Side-chain replacements in an antibody Fv against a plasmid stabilization system protein

The target was a plasmid stabilization system protein, with this sequence: MTYRIVWQPNATNAAVRFLRDDPAGLAAVYEAVDTLAKEPRPAQSVAYGPTARRLRVGDYRVLYVIDDDVIHILVTHLGRTP

The starting Fv, numbered sequentially along its heavy (H:) and light (L:) chains, was: VH: QVQLQESGAELVRPGASVKLSCKASGYTFTDHTMNWVKQRPGQGLEWIGNIDPSDGDTNYNQKFKDKATLTVDKSSNTAYIQLSSPTSEDSAVYYCTRYDEGKAYWGQGTTLTVSA VL: DIQLTQSPALMSASPGEKVTMTCSASSSVNNMYWYQQKPRSSPKPWIYLTSKLASGVPARFSGSGSGTSYSLTISSMEAEDAATYYCQQYSGITVTFGGGTKLELK

Modelled complex:
């Protein structure tokens, strides 16, 4: 199964801001998020809420919601640790 | 079977630091964040924060950032909440809870009473 | 942080009545989650992803909504449905609960 990935506006906006000062870090984030399409629950993620998981990518944390019934992933938040 | 077993009821004096525990079993402890929720008598639910047991990362509700410290002991599969300088406002039931794929598992709750 | 306001805070319904309660968010959210809590018990997952029933939840319950406005509906009140219902969101890093709606049997 291949999940459709949708980025919410606040996550997209955060990605654009991080891309300006850390293009290599954001490239890794995009690659890791794209991999969720085929592996929605990878080992570098933890269950965060009833349908939410948090994916670790270097200093970045990606919060996303999985809907297995419609095969969708919604990226809801992107943050960076100090 | 997933189980979250919380420590027993506590009665403490104001200012005496207290540490509550939540022992997890029936799952891989490091695969799920552990969340803590406060409920005062007759009142609603307040999320305190969570901790990722794999690396110790914590996130706190701003209201509780100077009150609560979340930790884990991976060797015993146990999560802790430490409350600094308790007051009567901290008297409540404290739940640990873990989410998984459209489900939530809740501990039975620990009643903390801070006597004047 | 997103604030959730539940209405009404307290309501009652007779067996067989349709019950609707609402949860309003201070800004748009993607989904709403609902819990049922009875006295002396921990909250139970009730509705997730806005409209999906948790395991064991009777078919008379439904959830709906989008953006800032969400609701939980019971098509025909049963005595066992008397409880407090909380809405919850977690589309950001923090988790927020609504203040609850206490539903009593009339």
């Amino acid at each position: 199964m291949t999940y459709r990935i949708v980025w919410q506006p606040n996550a997209t906006n955060a990605a654009v801001r991080f891309l300006r000062d850390d293009p290599a870090g954001l490239a890794a984030v995009y690659e890791a998020v794209d991999t969720l399409a085929k592996e929605p629950r990878p080992a570098q993620s933890v269950a965060y809420g009833p349908t939410a998981r948090r994916l670790r990518v270097g200093d970045y944390r990606v919060l996303y919601v999985i809907d297995d019934d419609v095969i969708h992933i919604l990226v809801t938040h992107l943050g960076r640790t100090p | 079977q997933v189980q979250l077993q919380e420590s027993g009821a506590e009665l403490v004096r104001p200012g005496a630091s207290v540490k509550l525990s939540c022992k997890a079993s029936g799952y891989t402890f490091t695969d799920h964040t552990m969340n803590w929720v406060k409920q005062r008598p007759g009142q609603g639910l307040e999320w305190i924060g969570n901790i990722d047991p794999s690396d110790g990362d914590t996130n706190y509700n701003q209201k509780f950032k100077d009150k609560a410290t979340l930790t884990v002991d991976k060797s015993s599969n146990t999560a802790y909440i430490q409350l600094s300088s308790p007051t009567s406002e901290d008297s409540a039931v404290y739940y640990c809870t873990r989410y998984d794929e459209g489900k939530a598992y809740w501990g039975q709750g620990t009643t903390l009473t801070v006597s004047a | 942080d997103i604030q959730l306001t539940q209405s009404p805070a307290l309501m009652s319904a007779s067996p067989g009545e349709k019950v609707t309660m609402t949860c309003s968010a201070s800004s748009s959210v993607n989904n709403m989650y609902w819990y049922q809590q009875k006295p002396r018990s921990s909250p139970k997952p009730w509705i997730y992803l806005t409209s999906k029933l948790a395991s064991g939840v009777p078919a008379r319950f439904s959830g709906s909504g989008s953006g800032t406005s969400y609701s939980l509906t019971i098509s025909s009140m049963e005595a066992e449905d008397a409880a407090t219902y909380y809405c919850q969101q977690y589309s950001g890093i923090t988790v927020t609960f609504g203040g609850g709606t206490k539903l009593e049997l009339k």

Every structure and outcome here came from computational prediction, and none was measured in an assay.

The first candidate changed H:histidine 32 to phenylalanine in CDR-H1, where the histidine rested against the target's Ala47 (target residues carry no prefix). Binding was expected to stay about the same, and the starting design remained the baseline. Phenylalanine lay against the same alanine, suggesting that either ring could cover this small surface.

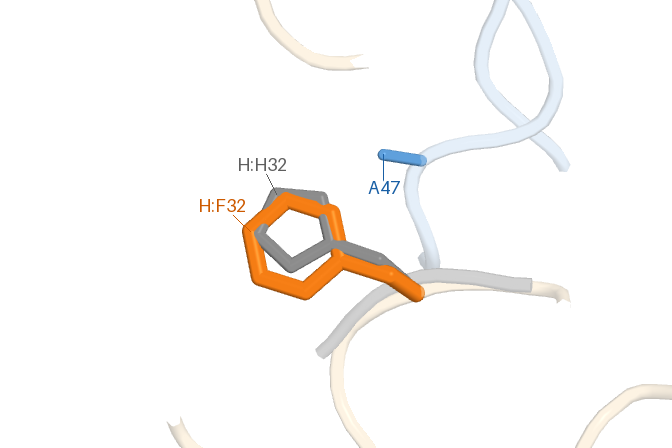
H:histidine 32 to phenylalanine beside target Ala47, with the old side chain gray, the new one orange and target residues blue. Dashes in these pictures mark polar contacts in a single prediction; a bond that most other predictions lack is treated as absent in the text.

In CDR-H2, H:asparagine 50 to glycine replaced a residue that both hydrogen-bonded to Tyr48 and packed against it. This candidate was expected to be a weaker binder and was dropped. Glycine made no lasting contact with the target, so the likely cost was the loss of a well-placed polar partner for the tyrosine.

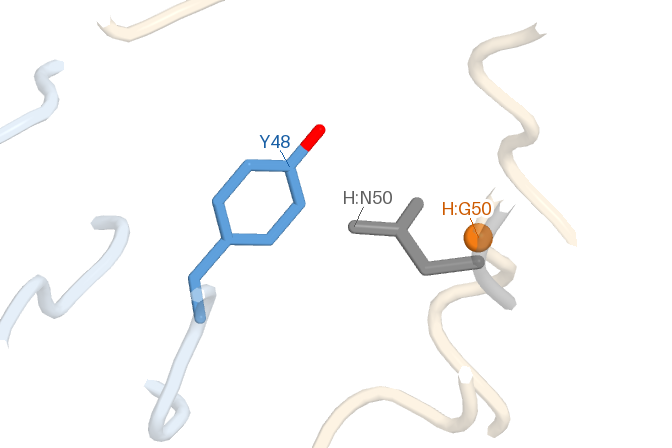
H:asparagine 50 to glycine, with target Tyr48.

Next came H:threonine 33 to phenylalanine in CDR-H1. The threonine touched Val46 and Tyr48, and both its backbone and its side chain hydrogen-bonded to the backbone of Ala47. The replacement was expected to help, and it entered the baseline. Phenylalanine kept the packing and the backbone bond while extending to Arg54. A broad ring near tyrosine and arginine probably offered more than the hydroxyl it displaced.

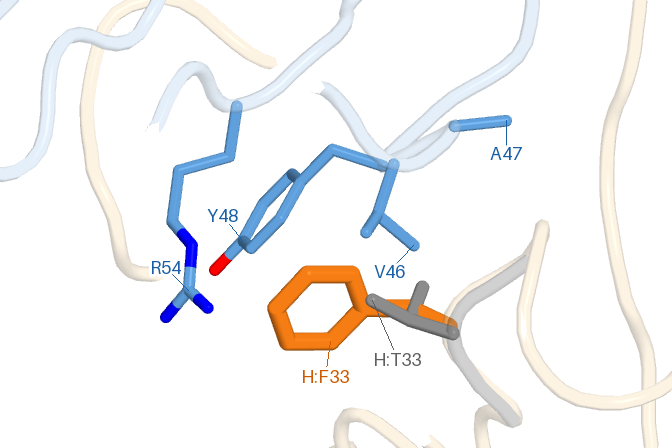
H:threonine 33 to phenylalanine, with target Val46, Ala47, Tyr48 and Arg54.

L:tyrosine 90 to phenylalanine removed the hydroxyl from a CDR-L3 ring that, in the current baseline, lay against Gly49 and Pro50. A stronger binder was expected, and the replacement was kept. The ring's partners were unchanged, so the contacts did not explain the gain. Possibly a wholly nonpolar ring was easier to bury beside proline.

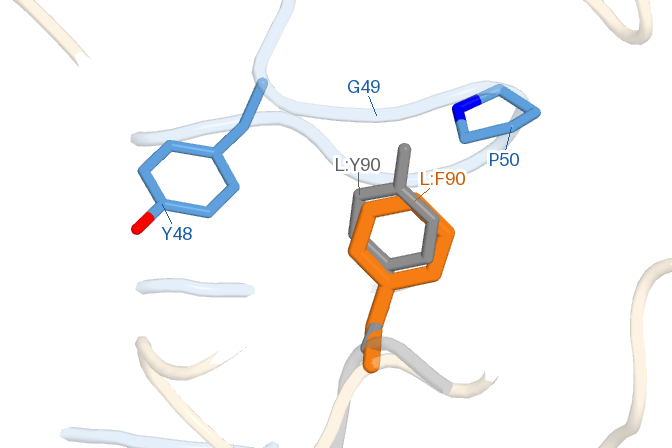
L:tyrosine 90 to phenylalanine, with target Tyr48, Gly49 and Pro50.

In the same loop, L:isoleucine 93 to phenylalanine altered a residue that touched His77 and hydrogen-bonded through its backbone to Tyr48. The candidate was expected to bind more strongly and became the baseline. Phenylalanine preserved those interactions and also packed against Tyr48, Arg54, Arg61 and Leu63, while H:Asn59 gained a hydrogen bond to Tyr48. The ring seemed well suited to this aromatic and arginine-rich patch, although wider contact need not have been the whole reason.

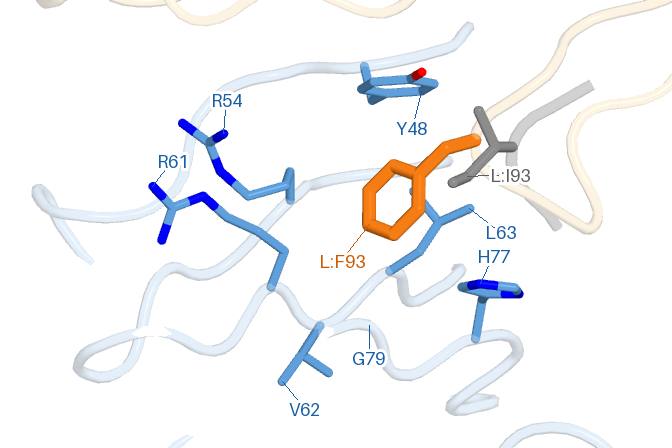
L:isoleucine 93 to phenylalanine, with target Tyr48, Arg54, Arg61, Val62, Leu63, His77 and Gly79.

H:asparagine 50 to arginine put a long, positive side chain in place of the amide bonded to Tyr48. It was expected to hurt badly and was rejected. Arginine still touched Tyr48, but that residue lost its hydrogen bonds to position 50, H:Asn59 and the L:Phe93 backbone. The salt bridge from H:Asp57 to Arg61 also disappeared. Glycine had apparently left a gap here, whereas arginine seemed to disturb the surrounding network.

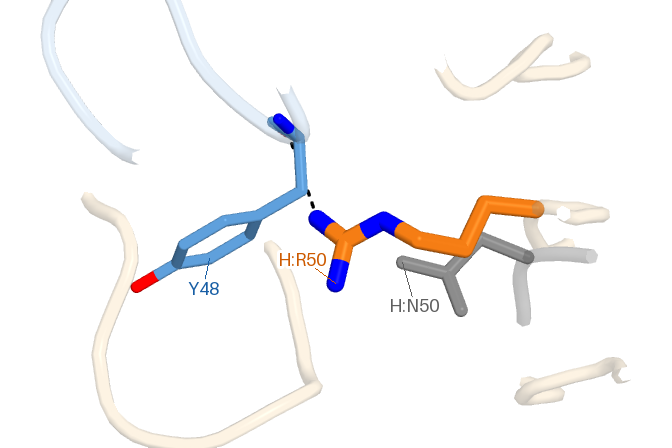
H:asparagine 50 to arginine, with target Tyr48.

H:glutamate 101 to lysine reversed a charge in CDR-H3. The glutamate packed and formed a salt bridge with Arg41, sat near the like-charged Asp68, and shared a backbone hydrogen bond with Pro50. Little change in binding was expected, so the baseline stood. Lysine kept the backbone bond but now faced a like charge in Arg41. With opposite target charges nearby, neither sign appeared to have an advantage.

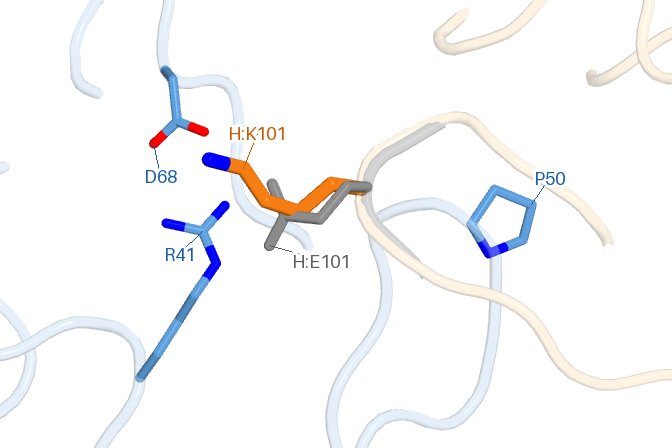
H:glutamate 101 to lysine, with target Arg41, Pro50 and Asp68.

L:serine 91 to methionine lengthened a CDR-L3 residue that only grazed Leu63, Thr76 and His77. This was expected neither to help nor to hurt, and it was not retained. Methionine packed on Thr76 and bonded to it through the backbone. A flexible chain could apparently be accommodated, but its added contact brought no evident benefit.

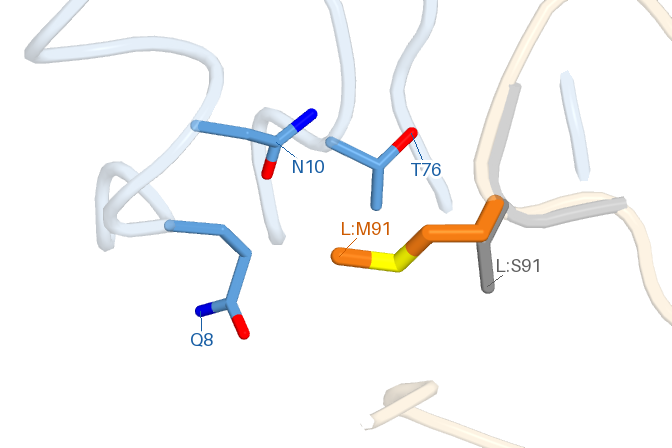
L:serine 91 to methionine, with target Gln8, Asn10 and Thr76.

One candidate combined H:aspartate 57 to tryptophan, L:asparagine 30 to valine and L:phenylalanine 93 to serine. The aspartate formed salt bridges with Arg54 and Arg61, the CDR-L1 asparagine touched Gln8 and Thr76, and the phenylalanine covered the patch from Tyr48 to His77. Together they were expected to give a weaker binder, and none was kept. Tryptophan lay on Arg54, Thr81 and Pro82, valine added Leu74, and serine retained only His77 and the backbone bond to Tyr48. H:Asn50 and H:Asn59 also let go of Tyr48. Lost charge pairing and the loosened hold on Tyr48 were plausible causes, but no single replacement could be blamed.

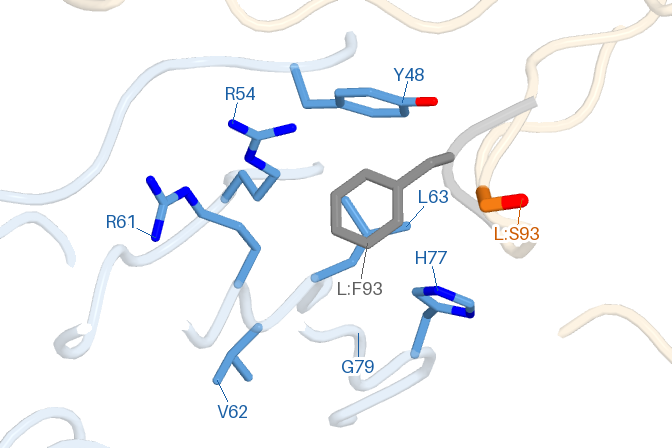
L:phenylalanine 93 to serine, with target Tyr48, Arg54, Arg61, Val62, Leu63, His77 and Gly79.

L:phenylalanine 93 to valine, made alone, exchanged the ring spanning Tyr48, Arg54, Arg61, Leu63 and His77 for a small branched group. The candidate was expected to bind about as well as the baseline, which stayed in place. Valine kept only His77 and the backbone bond to Tyr48, and H:Asn59 lost its bond to that tyrosine. These contacts resembled those of the original isoleucine, so contact breadth alone could not explain the preferences here.

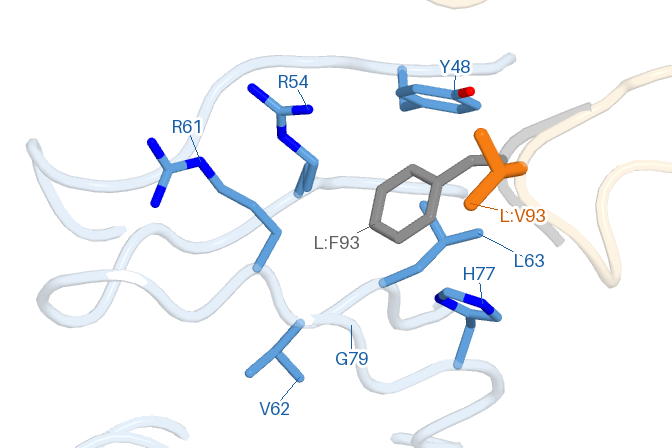
L:phenylalanine 93 to valine, with target Tyr48, Arg54, Arg61, Val62, Leu63, His77 and Gly79.

Another candidate joined H:phenylalanine 33 to threonine, H:tyrosine 99 to alanine and H:glutamate 101 to aspartate. The phenylalanine packed on Val46, Tyr48 and Arg54, the CDR-H3 tyrosine on Gly49 and Pro50, and the glutamate engaged Arg41 and Pro50. The combination was expected to hurt and was set aside. Threonine gained hydrogen bonds to the target backbone but lost Arg54, alanine touched only Gly49, and aspartate kept only the Arg41 salt bridge. Undoing the earlier gain at position 33 probably contributed, though the effects were not separated.

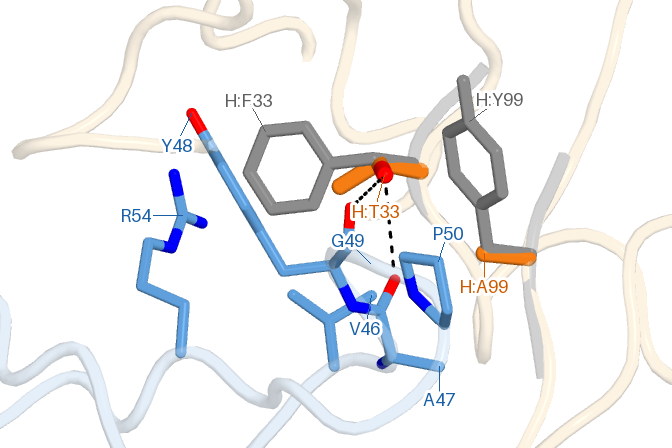
H:phenylalanine 33 to threonine and H:tyrosine 99 to alanine, with target Val46, Ala47, Tyr48, Gly49, Pro50 and Arg54.

H:tyrosine 99 to tryptophan was then tried with L:asparagine 30 to leucine and L:phenylalanine 93 to isoleucine. The old residues touched, respectively, Gly49 and Pro50, Gln8 and Thr76, and the patch around Tyr48 and Leu63. A weaker binder was expected, and the baseline was unchanged. Tryptophan and leucine kept their predecessors' partners, while isoleucine packed only on His77 and H:Asn59 lost its bond to Tyr48. The result fitted the earlier preference for phenylalanine over isoleucine without isolating it.

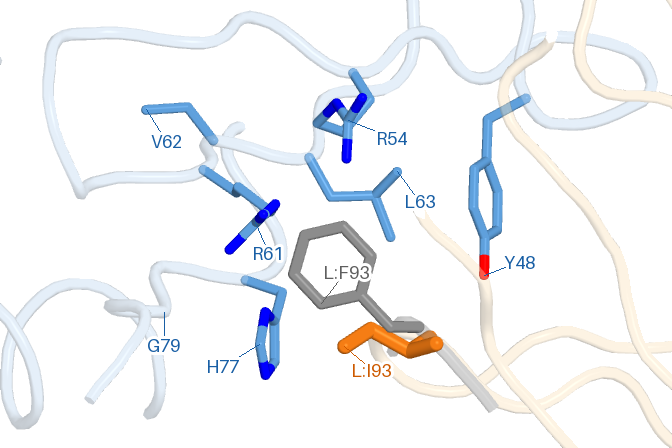
L:phenylalanine 93 to isoleucine, with target Tyr48, Arg54, Arg61, Val62, Leu63, His77 and Gly79.

H:tyrosine 99 to alanine, now on its own, removed a ring from Gly49 and Pro50. No appreciable change in binding was expected, and tyrosine stayed. Alanine merely brushed Ala47 and Gly49, and the bond from H:Asn59 to Tyr48 was lost. The ring thus seemed dispensable, perhaps because L:Phe90 covered the same target residues.

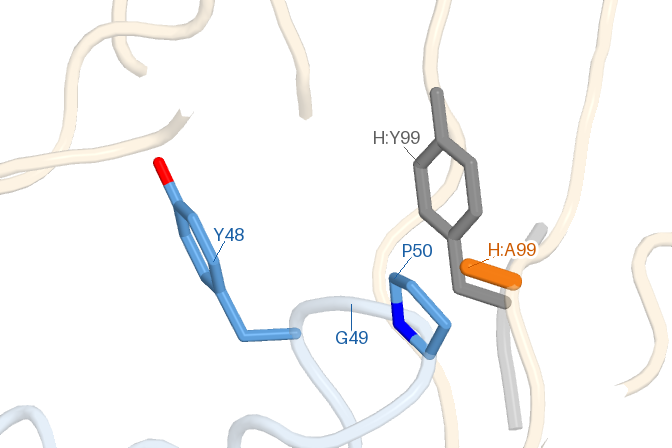
H:tyrosine 99 to alanine, with target Tyr48, Gly49 and Pro50.

L:asparagine 30 to aspartate introduced a charge where the amide met Gln8 and Thr76. Expected binding was essentially level with the baseline, and the replacement was not adopted. Aspartate touched the same neutral residues, which presumably responded little to a charge on a side chain of similar shape.

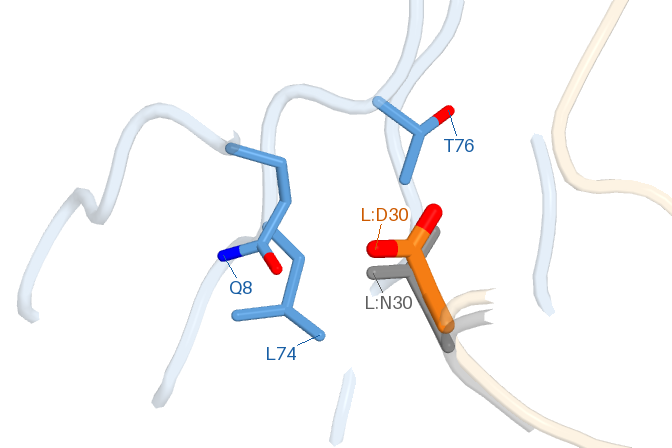
L:asparagine 30 to aspartate, with target Gln8, Leu74 and Thr76.

L:asparagine 30 to histidine placed a polar ring at that same contact with Gln8 and Thr76. It was expected to make little difference, so asparagine remained. Histidine hydrogen-bonded to Gln8 and packed on Gln8 and Leu74. The position appeared to accept several polar side chains without preferring one.

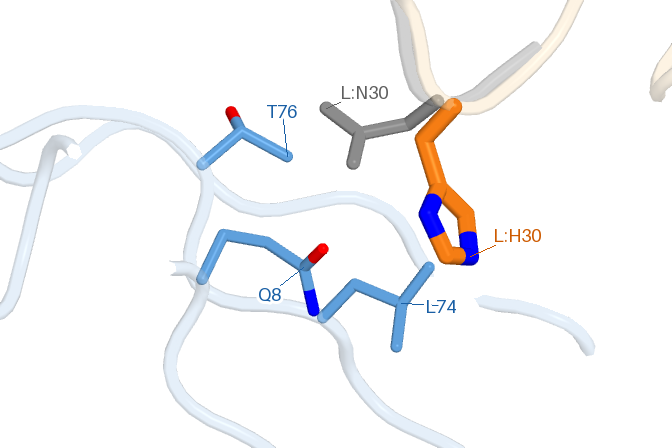
L:asparagine 30 to histidine, with target Gln8, Leu74 and Thr76.

A further candidate combined H:glutamate 101 to lysine, H:glycine 102 to alanine and L:serine 91 to asparagine. The glutamate paired with Arg41 near Asp68, both heavy-chain residues made backbone bonds to Pro50, and the serine lay just within reach of Leu63, Thr76 and His77. This candidate was expected to be a stronger binder, and all three replacements entered the baseline. Lysine now packed on Pro50 and Thr51, alanine had no persistent contact, and asparagine bonded through its backbone to Thr76. CDR-H3 may have settled differently against the target. Lysine alone had made no predicted difference, and the gain could be assigned only to the set.

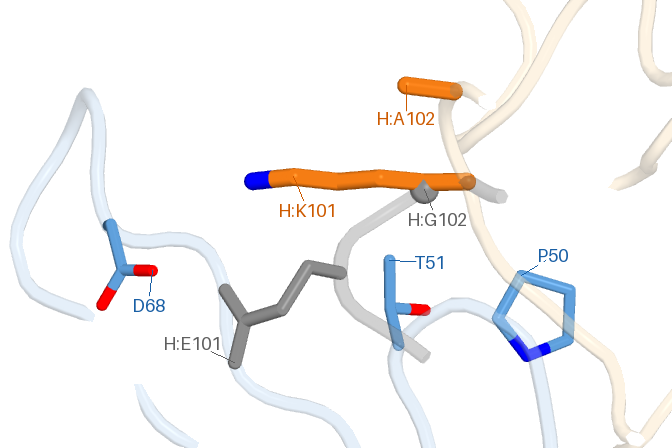
H:glutamate 101 to lysine and H:glycine 102 to alanine, with the old binder laid onto the new pose beside target Pro50, Thr51 and Asp68.

In CDR-L2, L:leucine 49 to arginine replaced a nonpolar side chain resting on Thr51 and Asp67. The replacement was expected to hurt and was discarded. Arginine still touched Thr51 and formed salt bridges with Asp67 and Asp69, but H:Lys101 lost its packing on Pro50 and Thr51. L:Lys52 already served those aspartates, so another positive charge may have added too little to repay the disturbance.

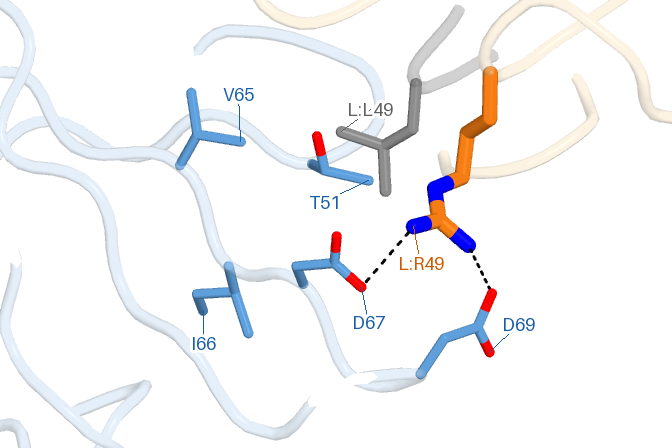
L:leucine 49 to arginine, with target Thr51, Val65, Ile66, Asp67 and Asp69.

L:asparagine 91 to tyrosine put a large ring on the residue whose backbone bonded to Thr76. A much weaker binder was expected, and asparagine was retained. Tyrosine lost that bond and made only glancing contact with Asn10. H:Asn59 released Tyr48, and H:Lys101 again lost its packing. Unlike flexible methionine, the rigid ring probably could not fit without shifting the wider interface.

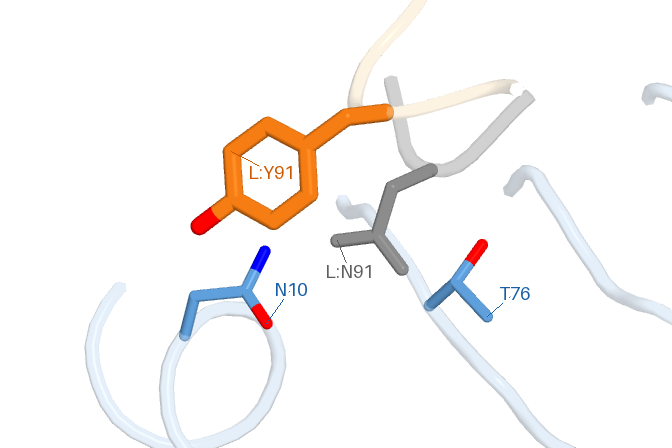
L:asparagine 91 to tyrosine, with target Asn10 and Thr76.

The best design overall carried H:Phe33, H:Lys101, H:Ala102, L:Phe90, L:Asn91 and L:Phe93. It was expected to be a far stronger binder than the starting Fv, and its interface was predicted with confidence.

Its sequence was: VH: QVQLQESGAELVRPGASVKLSCKASGYTFTDHFMNWVKQRPGQGLEWIGNIDPSDGDTNYNQKFKDKATLTVDKSSNTAYIQLSSPTSEDSAVYYCTRYDKAKAYWGQGTTLTVSA VL: DIQLTQSPALMSASPGEKVTMTCSASSSVNNMYWYQQKPRSSPKPWIYLTSKLASGVPARFSGSGSGTSYSLTISSMEAEDAATYYCQQFNGFTVTFGGGTKLELK

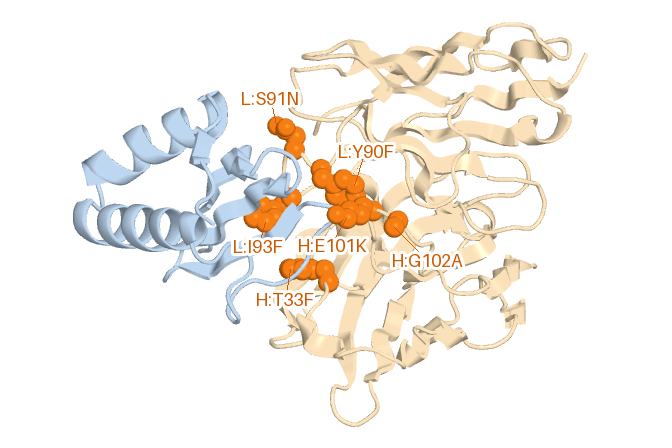
The whole final complex, with the target pale blue, the binder pale orange and side chains that differ from the start as orange spheres.

The predictions favored a binder centered on the target's stretch from Val46 to Thr51 and the neighboring arginines. Phenylalanine suited H:33 against Val46, Tyr48 and Arg54, and L:90 against Gly49 and Pro50. At L:93 it was preferred to isoleucine, although valine did about as well. Tyr48 called for a compact hydrogen-bonding partner at H:50, where asparagine outperformed both glycine and arginine. H:Asp52, H:Asp55 and H:Asp57 paired with Arg54, Arg56 and Arg61, and L:Lys52 with Asp67 and Asp69, though these pairings were never tested singly. H:Lys101, H:Ala102 and L:Asn91 were favored as a group, while H:32, H:99 and L:30 tolerated the single replacements tried. The changes to avoid were arginine or glycine at H:50, tyrosine at L:91, and arginine in place of leucine at L:49, despite its new salt bridges.